# Shaping an antibody interface on a bacterial lysozyme inhibitor

The surface this antibody covers is a patch of strands and adjoining loops, where aromatic side chains lie among charged ones. It belongs to the membrane-bound lysozyme inhibitor of C-type lysozyme from *Cupriavidus necator*.

Target sequence: CAAAHAARAPGIDGVRFPDVRAVRYQCDGGKTLSVRYFNSPDNQAAVFRIDGKPVLAVSTVSASGARYAGGRYEWWTKGEEGTLRDLMQAENAAPALANCQAKP

Starting antibody Fv: VH: EVQLVQSGAEVKKPGESLKISCKGSGYTFTNYEIGWVRQMPGKGLEWMGYIFPEYDVKRYSEKFKVQVTISADKSISTAYLQWSSLKASDTAMYYCARDVSSNKGYRNTAVWGQGTLVTVSS VL: DIVMTQTPLSLSVTPGQPASISCRSSQSLVNHRGKNYLHWYLQKPGQSPQLLIYEGSNRASGVPDRFSGSGSGTDFTLKISRVEAEDVGVYYCMQEFKSPYTFGQGTKVEIK

All structures and outcomes here come from computer prediction, with nothing measured in an assay. Numbering runs sequentially along each chain, without an antibody scheme. Binder residues are marked heavy or light, and the others are the target's. Each round is compared with the working design, the best one so far.

## Light H32→L

Light H32, in CDR-L1, rests against target Y37 and T77, hydrogen-bonds to Y68 and uses its backbone to bond with N39. What happens with leucine here?

Predicted binding is much weaker, and the starting design stays. The complex cannot be modelled reliably, so the new contacts are unknown. Leucine's side chain cannot hydrogen-bond to Y68, which may explain the loss.

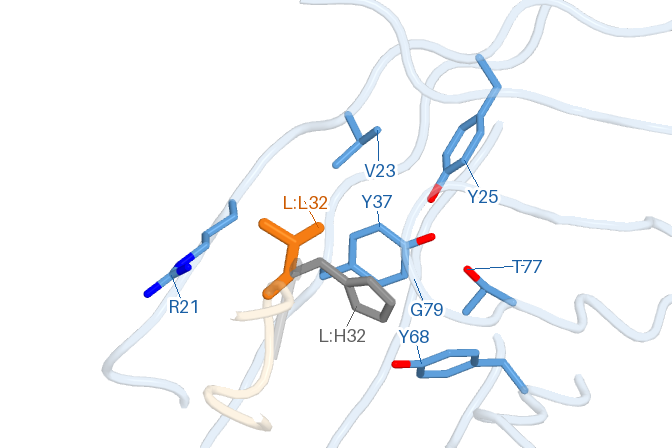
Light H32→L is shown near target Y37, Y68 and T77, with the old side chain gray, the new one orange and target residues blue. Here and below, any dashes link polar atoms that lie close in one sampled model; the discussion ignores those that don't recur across predictions.

## Heavy E33→L and Y106→F

Heavy E33, in CDR-H1, forms a salt bridge with target K78 but lies near the like-charged E81. Heavy Y106, in CDR-H3, covers target V61, S62 and A63. How does a less polar pair fare?

Predicted binding is stronger, and both substitutions are kept. Heavy L33 lies against W76 and K78, its backbone bonding to S64, while heavy F106 covers the same loop as before. Removing repulsion and adding nonpolar contact may outweigh the lost salt bridge, though neither substitution is tested alone.

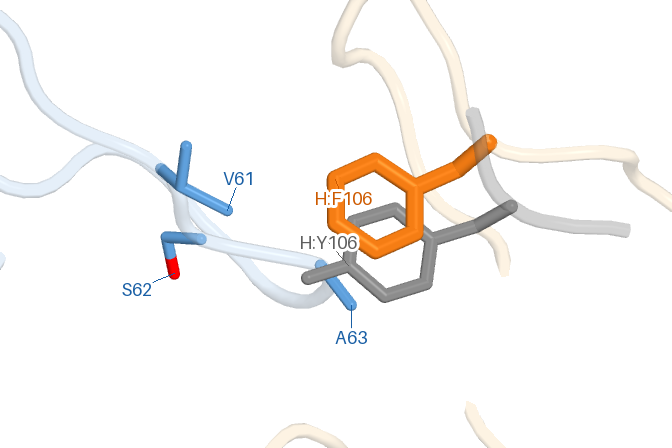
Heavy Y106→F is shown beside target V61, S62 and A63.

## Light S99→T

Light S99, in CDR-L3, hydrogen-bonds to target E81. Does threonine's extra methyl group matter?

Predicted binding is about the same, so serine stays. Threonine keeps the bond and also presses against E81, suggesting that either hydroxyl-bearing residue serves.

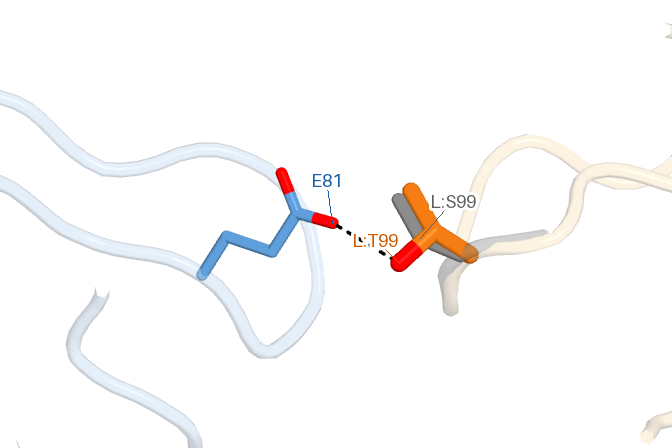
Light S99→T appears next to target E81.

## Heavy L33→I

Heavy L33 touches target W76 and K78 and bonds to S64 through its backbone. What follows when the side chain's branch point moves?

There is little change in predicted binding, and leucine remains. Isoleucine preserves those contacts and also leans on S64, so the site seems to accept either hydrophobic shape.

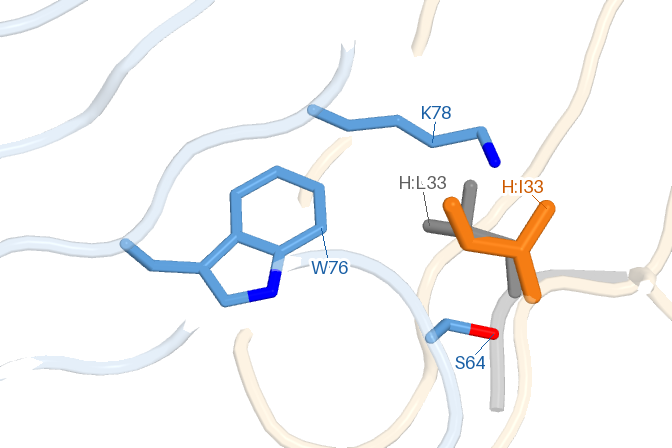
Heavy L33→I is drawn with target S64, W76 and K78.

## Light N31→D

The backbone of light N31, in CDR-L1, hydrogen-bonds to target R21. What does a negative charge do here?

It makes predicted binding stronger, and light D31 joins the working design. The backbone bond persists, light Q27 gains a bond to E80, and light R33 shifts from N39, Q44 and S59 to A66. Attraction to the positive R21 may help, although no salt bridge appears.

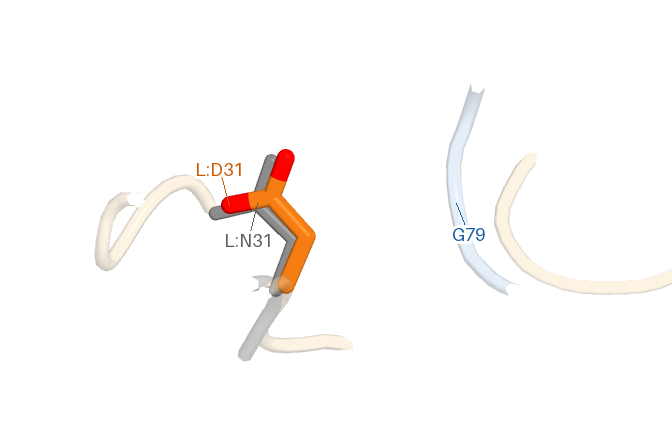
Light N31→D is shown near target G79.

## Heavy L33→E and F106→Y

Heavy L33 contacts target S64, W76 and K78, while heavy F106 lies along V61, S62 and A63. What if both starting residues return?

Predicted binding holds roughly level, and the working design is unchanged. Heavy E33 regains the K78 salt bridge, while heavy Y106 has no lasting contact. New contacts from light D31 and light H32 may offset the lost packing.

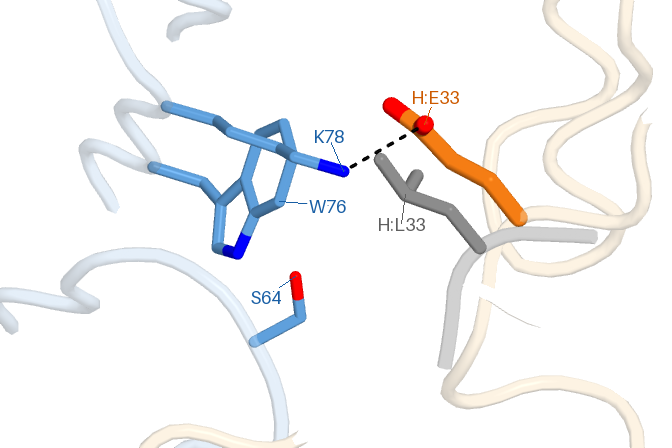
Heavy L33→E appears with target S64, W76 and K78.

## Heavy K104→N

Heavy K104, in CDR-H3, forms a salt bridge with target D42. How does a shorter, neutral side chain compare?

The two are similar in predicted binding, so lysine stays. Asparagine makes no consistent contact with the target, which suggests that this salt bridge contributes little.

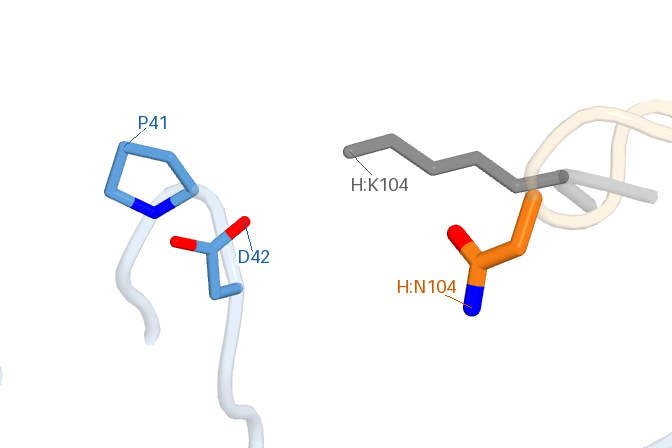
Heavy K104→N is drawn beside target P41 and D42.

## Heavy K104→T and light K98→N

Heavy K104 pairs with target D42, and light K98, in CDR-L3, rests on E80. What comes of removing both positive charges?

Predicted binding hardly moves, and neither substitution is kept. Heavy T104 has no settled partner, while light N98 both touches and hydrogen-bonds to E80. Neither charge appears essential.

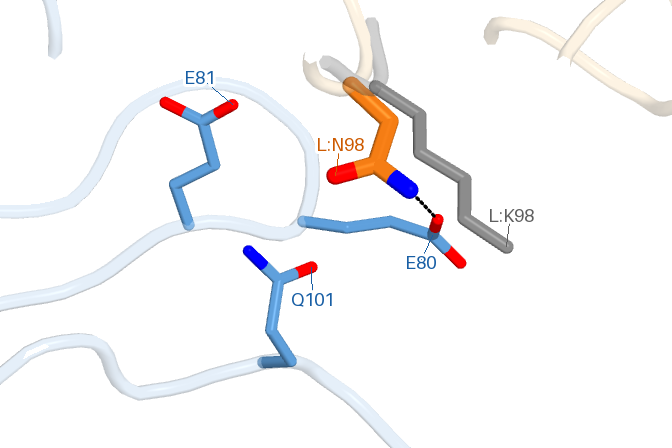
Light K98→N is shown with target E80, E81 and Q101.

## Light H32→Q and Y37→R

Light H32 contacts target Y37, N39 and Y68. Light Y37, also in CDR-L1, lies against target K78 and G79. How do glutamine and arginine perform in their places?

Together they give stronger predicted binding and are carried forward. Light Q32 keeps histidine's contacts and adds a hydrogen bond to T77. Light R37 loses tyrosine's packing and puts a like charge near K78, which light Y101 now touches. These mixed changes do not reveal which substitution helps.

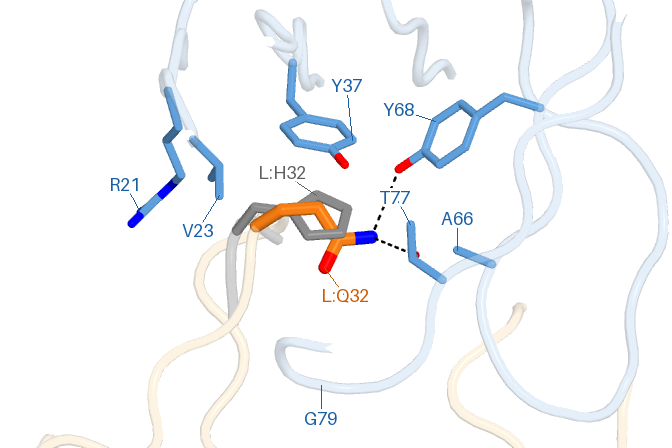
Light H32→Q appears among target Y37, Y68 and T77.

## Light Q32→H and S99→T

Light Q32 touches target Y37 and bonds to N39, Y68 and T77, while light S99 bonds to E81. What is the effect of histidine and threonine?

Predicted binding is essentially unchanged, and the working design stands. Light H32 keeps the Y68 bond but only rests against T77, and light T99 still bonds to E81. The hydrogen bond to T77 therefore looks dispensable.

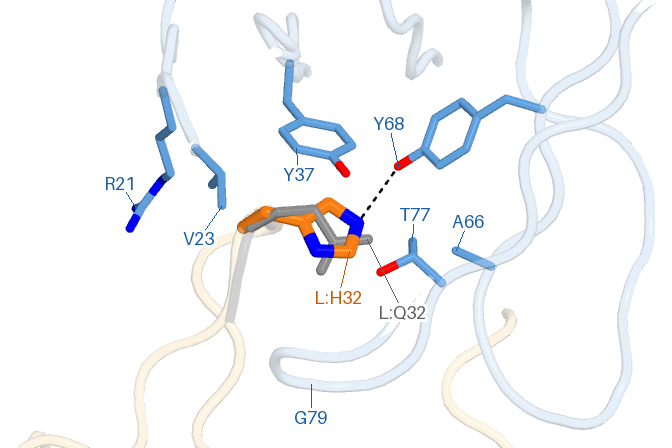
Light Q32→H is drawn with target Y37, Y68 and T77.

## Heavy S101→I

Heavy S101, in CDR-H3, sits against target A63 and hydrogen-bonds to its backbone. What does a larger, nonpolar residue do?

Predicted binding becomes weaker, so serine is retained. Isoleucine still touches A63 but cannot supply the bond, and the bonds from heavy N31 to S64 and heavy Y50 to E81 also disappear. A small polar side chain probably fits this loop's exposed backbone better.

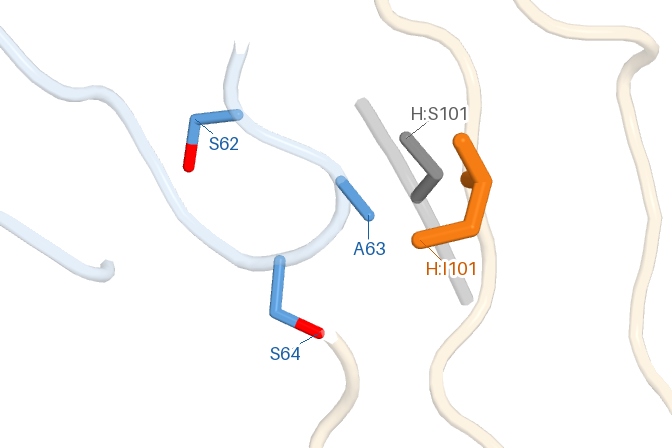
Heavy S101→I is shown against target S62, A63 and S64.

## Heavy L33→E and F106→Y, with light Q32 and R37 present

Heavy L33 now lies against target S64, W76 and K78, and heavy F106 still covers V61 through A63. How does the starting pair fare in this setting?

In this round predicted binding is weaker, and the nonpolar pair stays. Heavy E33 bridges to K78 but gives up S64 and W76, while heavy Y106 only grazes V61. Since the same reversal is neutral earlier, its cost seems to depend on the accompanying light chain residues.

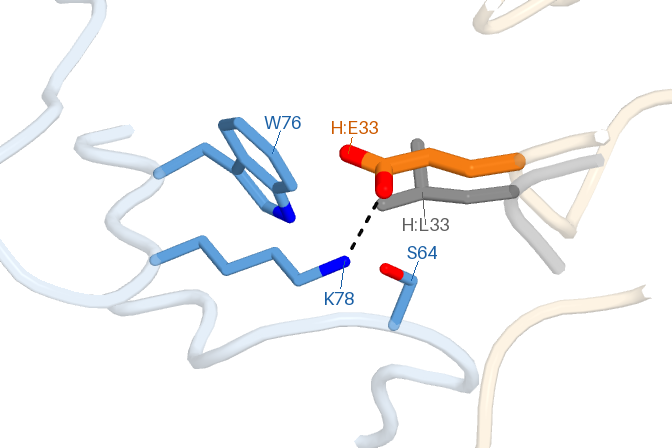
Heavy L33→E is pictured near target S64, W76 and K78.

## Heavy V57→I

Heavy V57, in CDR-H2, has only a glancing contact with target R85. What difference does one more carbon make?

Stronger predicted binding results, and heavy I57 is adopted. It reaches W76, while nearby heavy Y55 gains a hydrogen bond to R67. That bond also appears in variants that bring no gain, so better coverage of the tryptophan is the likelier cause.

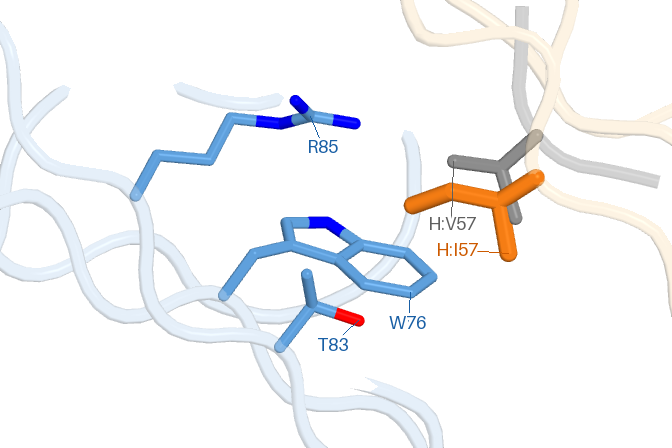
Heavy V57→I appears with target W76, T83 and R85.

## Heavy Y32→N

Heavy Y32, in CDR-H1, leans on target A63. What happens when a small amide replaces the ring?

Predicted binding stays about level, and tyrosine is kept. Asparagine merely brushes A63 and S64. Either the ring adds little, or new contacts elsewhere, such as heavy F52 on S64, compensate.

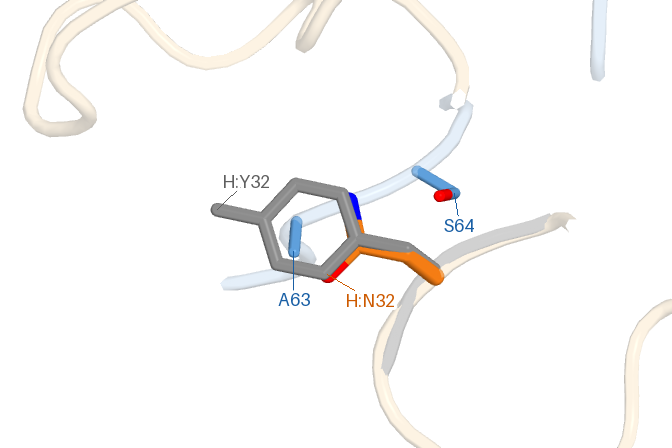
Heavy Y32→N is drawn beside target A63 and S64.

## Light R33→I

Light R33, in CDR-L1, rests against target N39 in the working design. How does isoleucine compare?

It leaves predicted binding weaker, so arginine remains. Isoleucine still touches N39, and the local contacts do not explain the drop. The effect may be indirect, as the links from heavy Y55 to R85, heavy N103 to S62 and heavy K104 to D42 are lost.

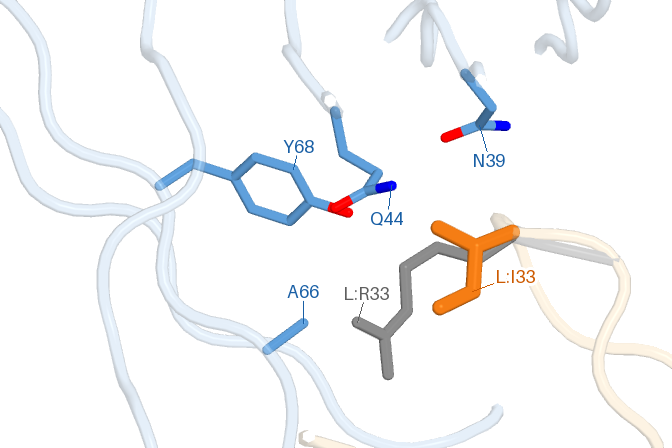
Light R33→I is shown with target N39, Q44, A66 and Y68.

## Heavy N103→D with light Q32→H, K35→I and R37→L

Heavy N103, in CDR-H3, bonds to the backbone of target S62 and G65. In CDR-L1, light Q32 contacts target Y37, N39, Y68 and T77, light K35 has no regular partner, and light R37 sits near the like-charged K78. What do these substitutions do together?

Predicted binding is stronger, and all four enter the working design. Light H32 keeps target Y37, N39 and Y68, light I35 makes no lasting contact, and light L37 just reaches G79. Heavy D103 loses the backbone bonds and only skims V61 and S62. Relief of repulsion near K78 is a plausible reason, but no single substitution can be credited.

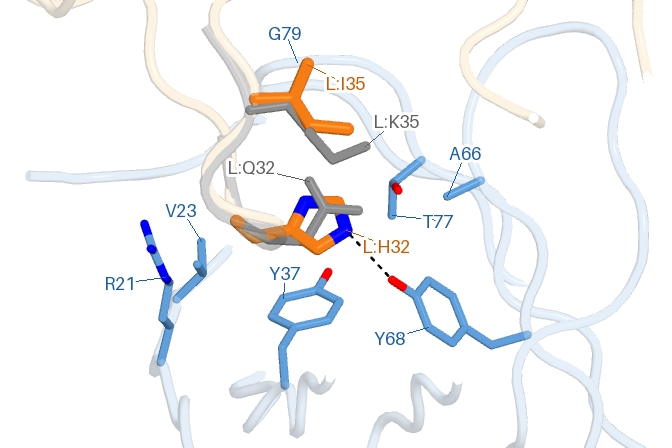
Light Q32→H and K35→I appear with target R21, Y37, Y68 and T77.

## Heavy V100→P

Heavy V100, in CDR-H3, makes faint contact with target A63 and K78. What does proline's rigid ring change?

Predicted binding is much the same, and valine stays. Proline only grazes A63, so this position probably carries little of the interface.

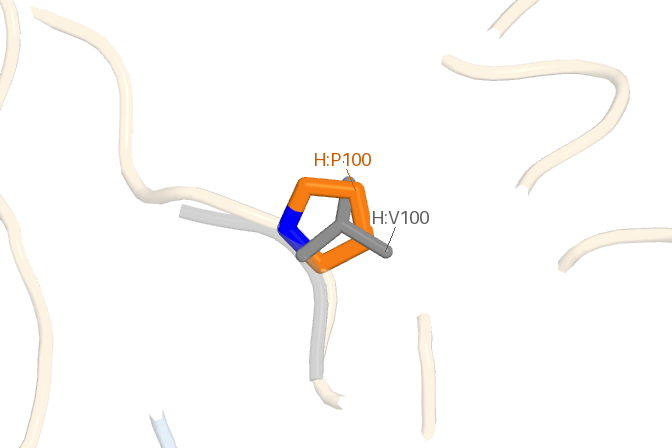
Heavy V100→P is shown in close-up.

## The resulting design

The best design overall carries heavy E33→L, V57→I, N103→D and Y106→F, with light N31→D, K35→I and Y37→L. Its predicted binding is much stronger than the starting design's, and its interface is modelled with confidence.

Final sequences: VH: EVQLVQSGAEVKKPGESLKISCKGSGYTFTNYLIGWVRQMPGKGLEWMGYIFPEYDIKRYSEKFKVQVTISADKSISTAYLQWSSLKASDTAMYYCARDVSSDKGFRNTAVWGQGTLVTVSS VL: DIVMTQTPLSLSVTPGQPASISCRSSQSLVDHRGINLLHWYLQKPGQSPQLLIYEGSNRASGVPDRFSGSGSGTDFTLKISRVEAEDVGVYYCMQEFKSPYTFGQGTKVEIK

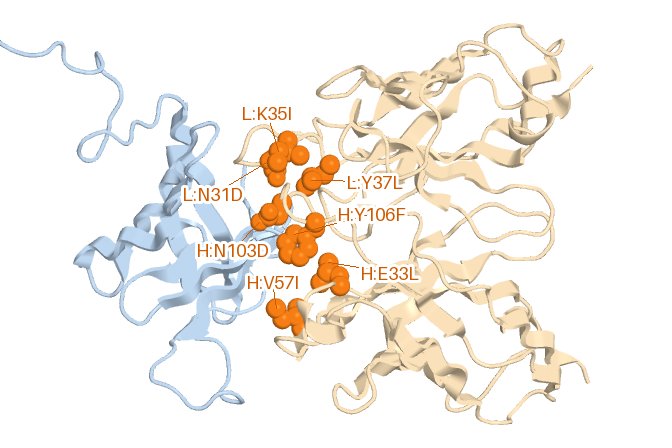
The whole final complex shows the target in pale blue, the binder in pale orange and the side chains that differ from the start as orange spheres.

## What this target wants from a binder

The predictions favor nonpolar coverage of target W76, with leucine or isoleucine at heavy 33 and isoleucine at heavy 57, beside the aromatic heavy F52 and Y55. Along the target's V61–S64 loop, they favor a small hydrogen-bonding residue at heavy 101, with heavy F106 providing packing.

Opposite charges meet around these patches in the final model. Heavy D99 and light E96 pair with target K78, heavy E54 with R67, and heavy R59 with E81, though no round varies these residues. In the light chain, the predictions favor aspartate at 31, histidine or glutamine at 32 to bond with target Y68, and arginine over isoleucine at 33.

The substitutions to avoid are those that trade a side-chain hydrogen bond for nonpolar bulk at light 32 or heavy 101. Like charges near target E81 or K78 also deserve caution, although that evidence comes from combined substitutions and varies with context. Heavy 32, 100 and 104 and light 98 and 99 accept the replacements tried with little change in predicted binding.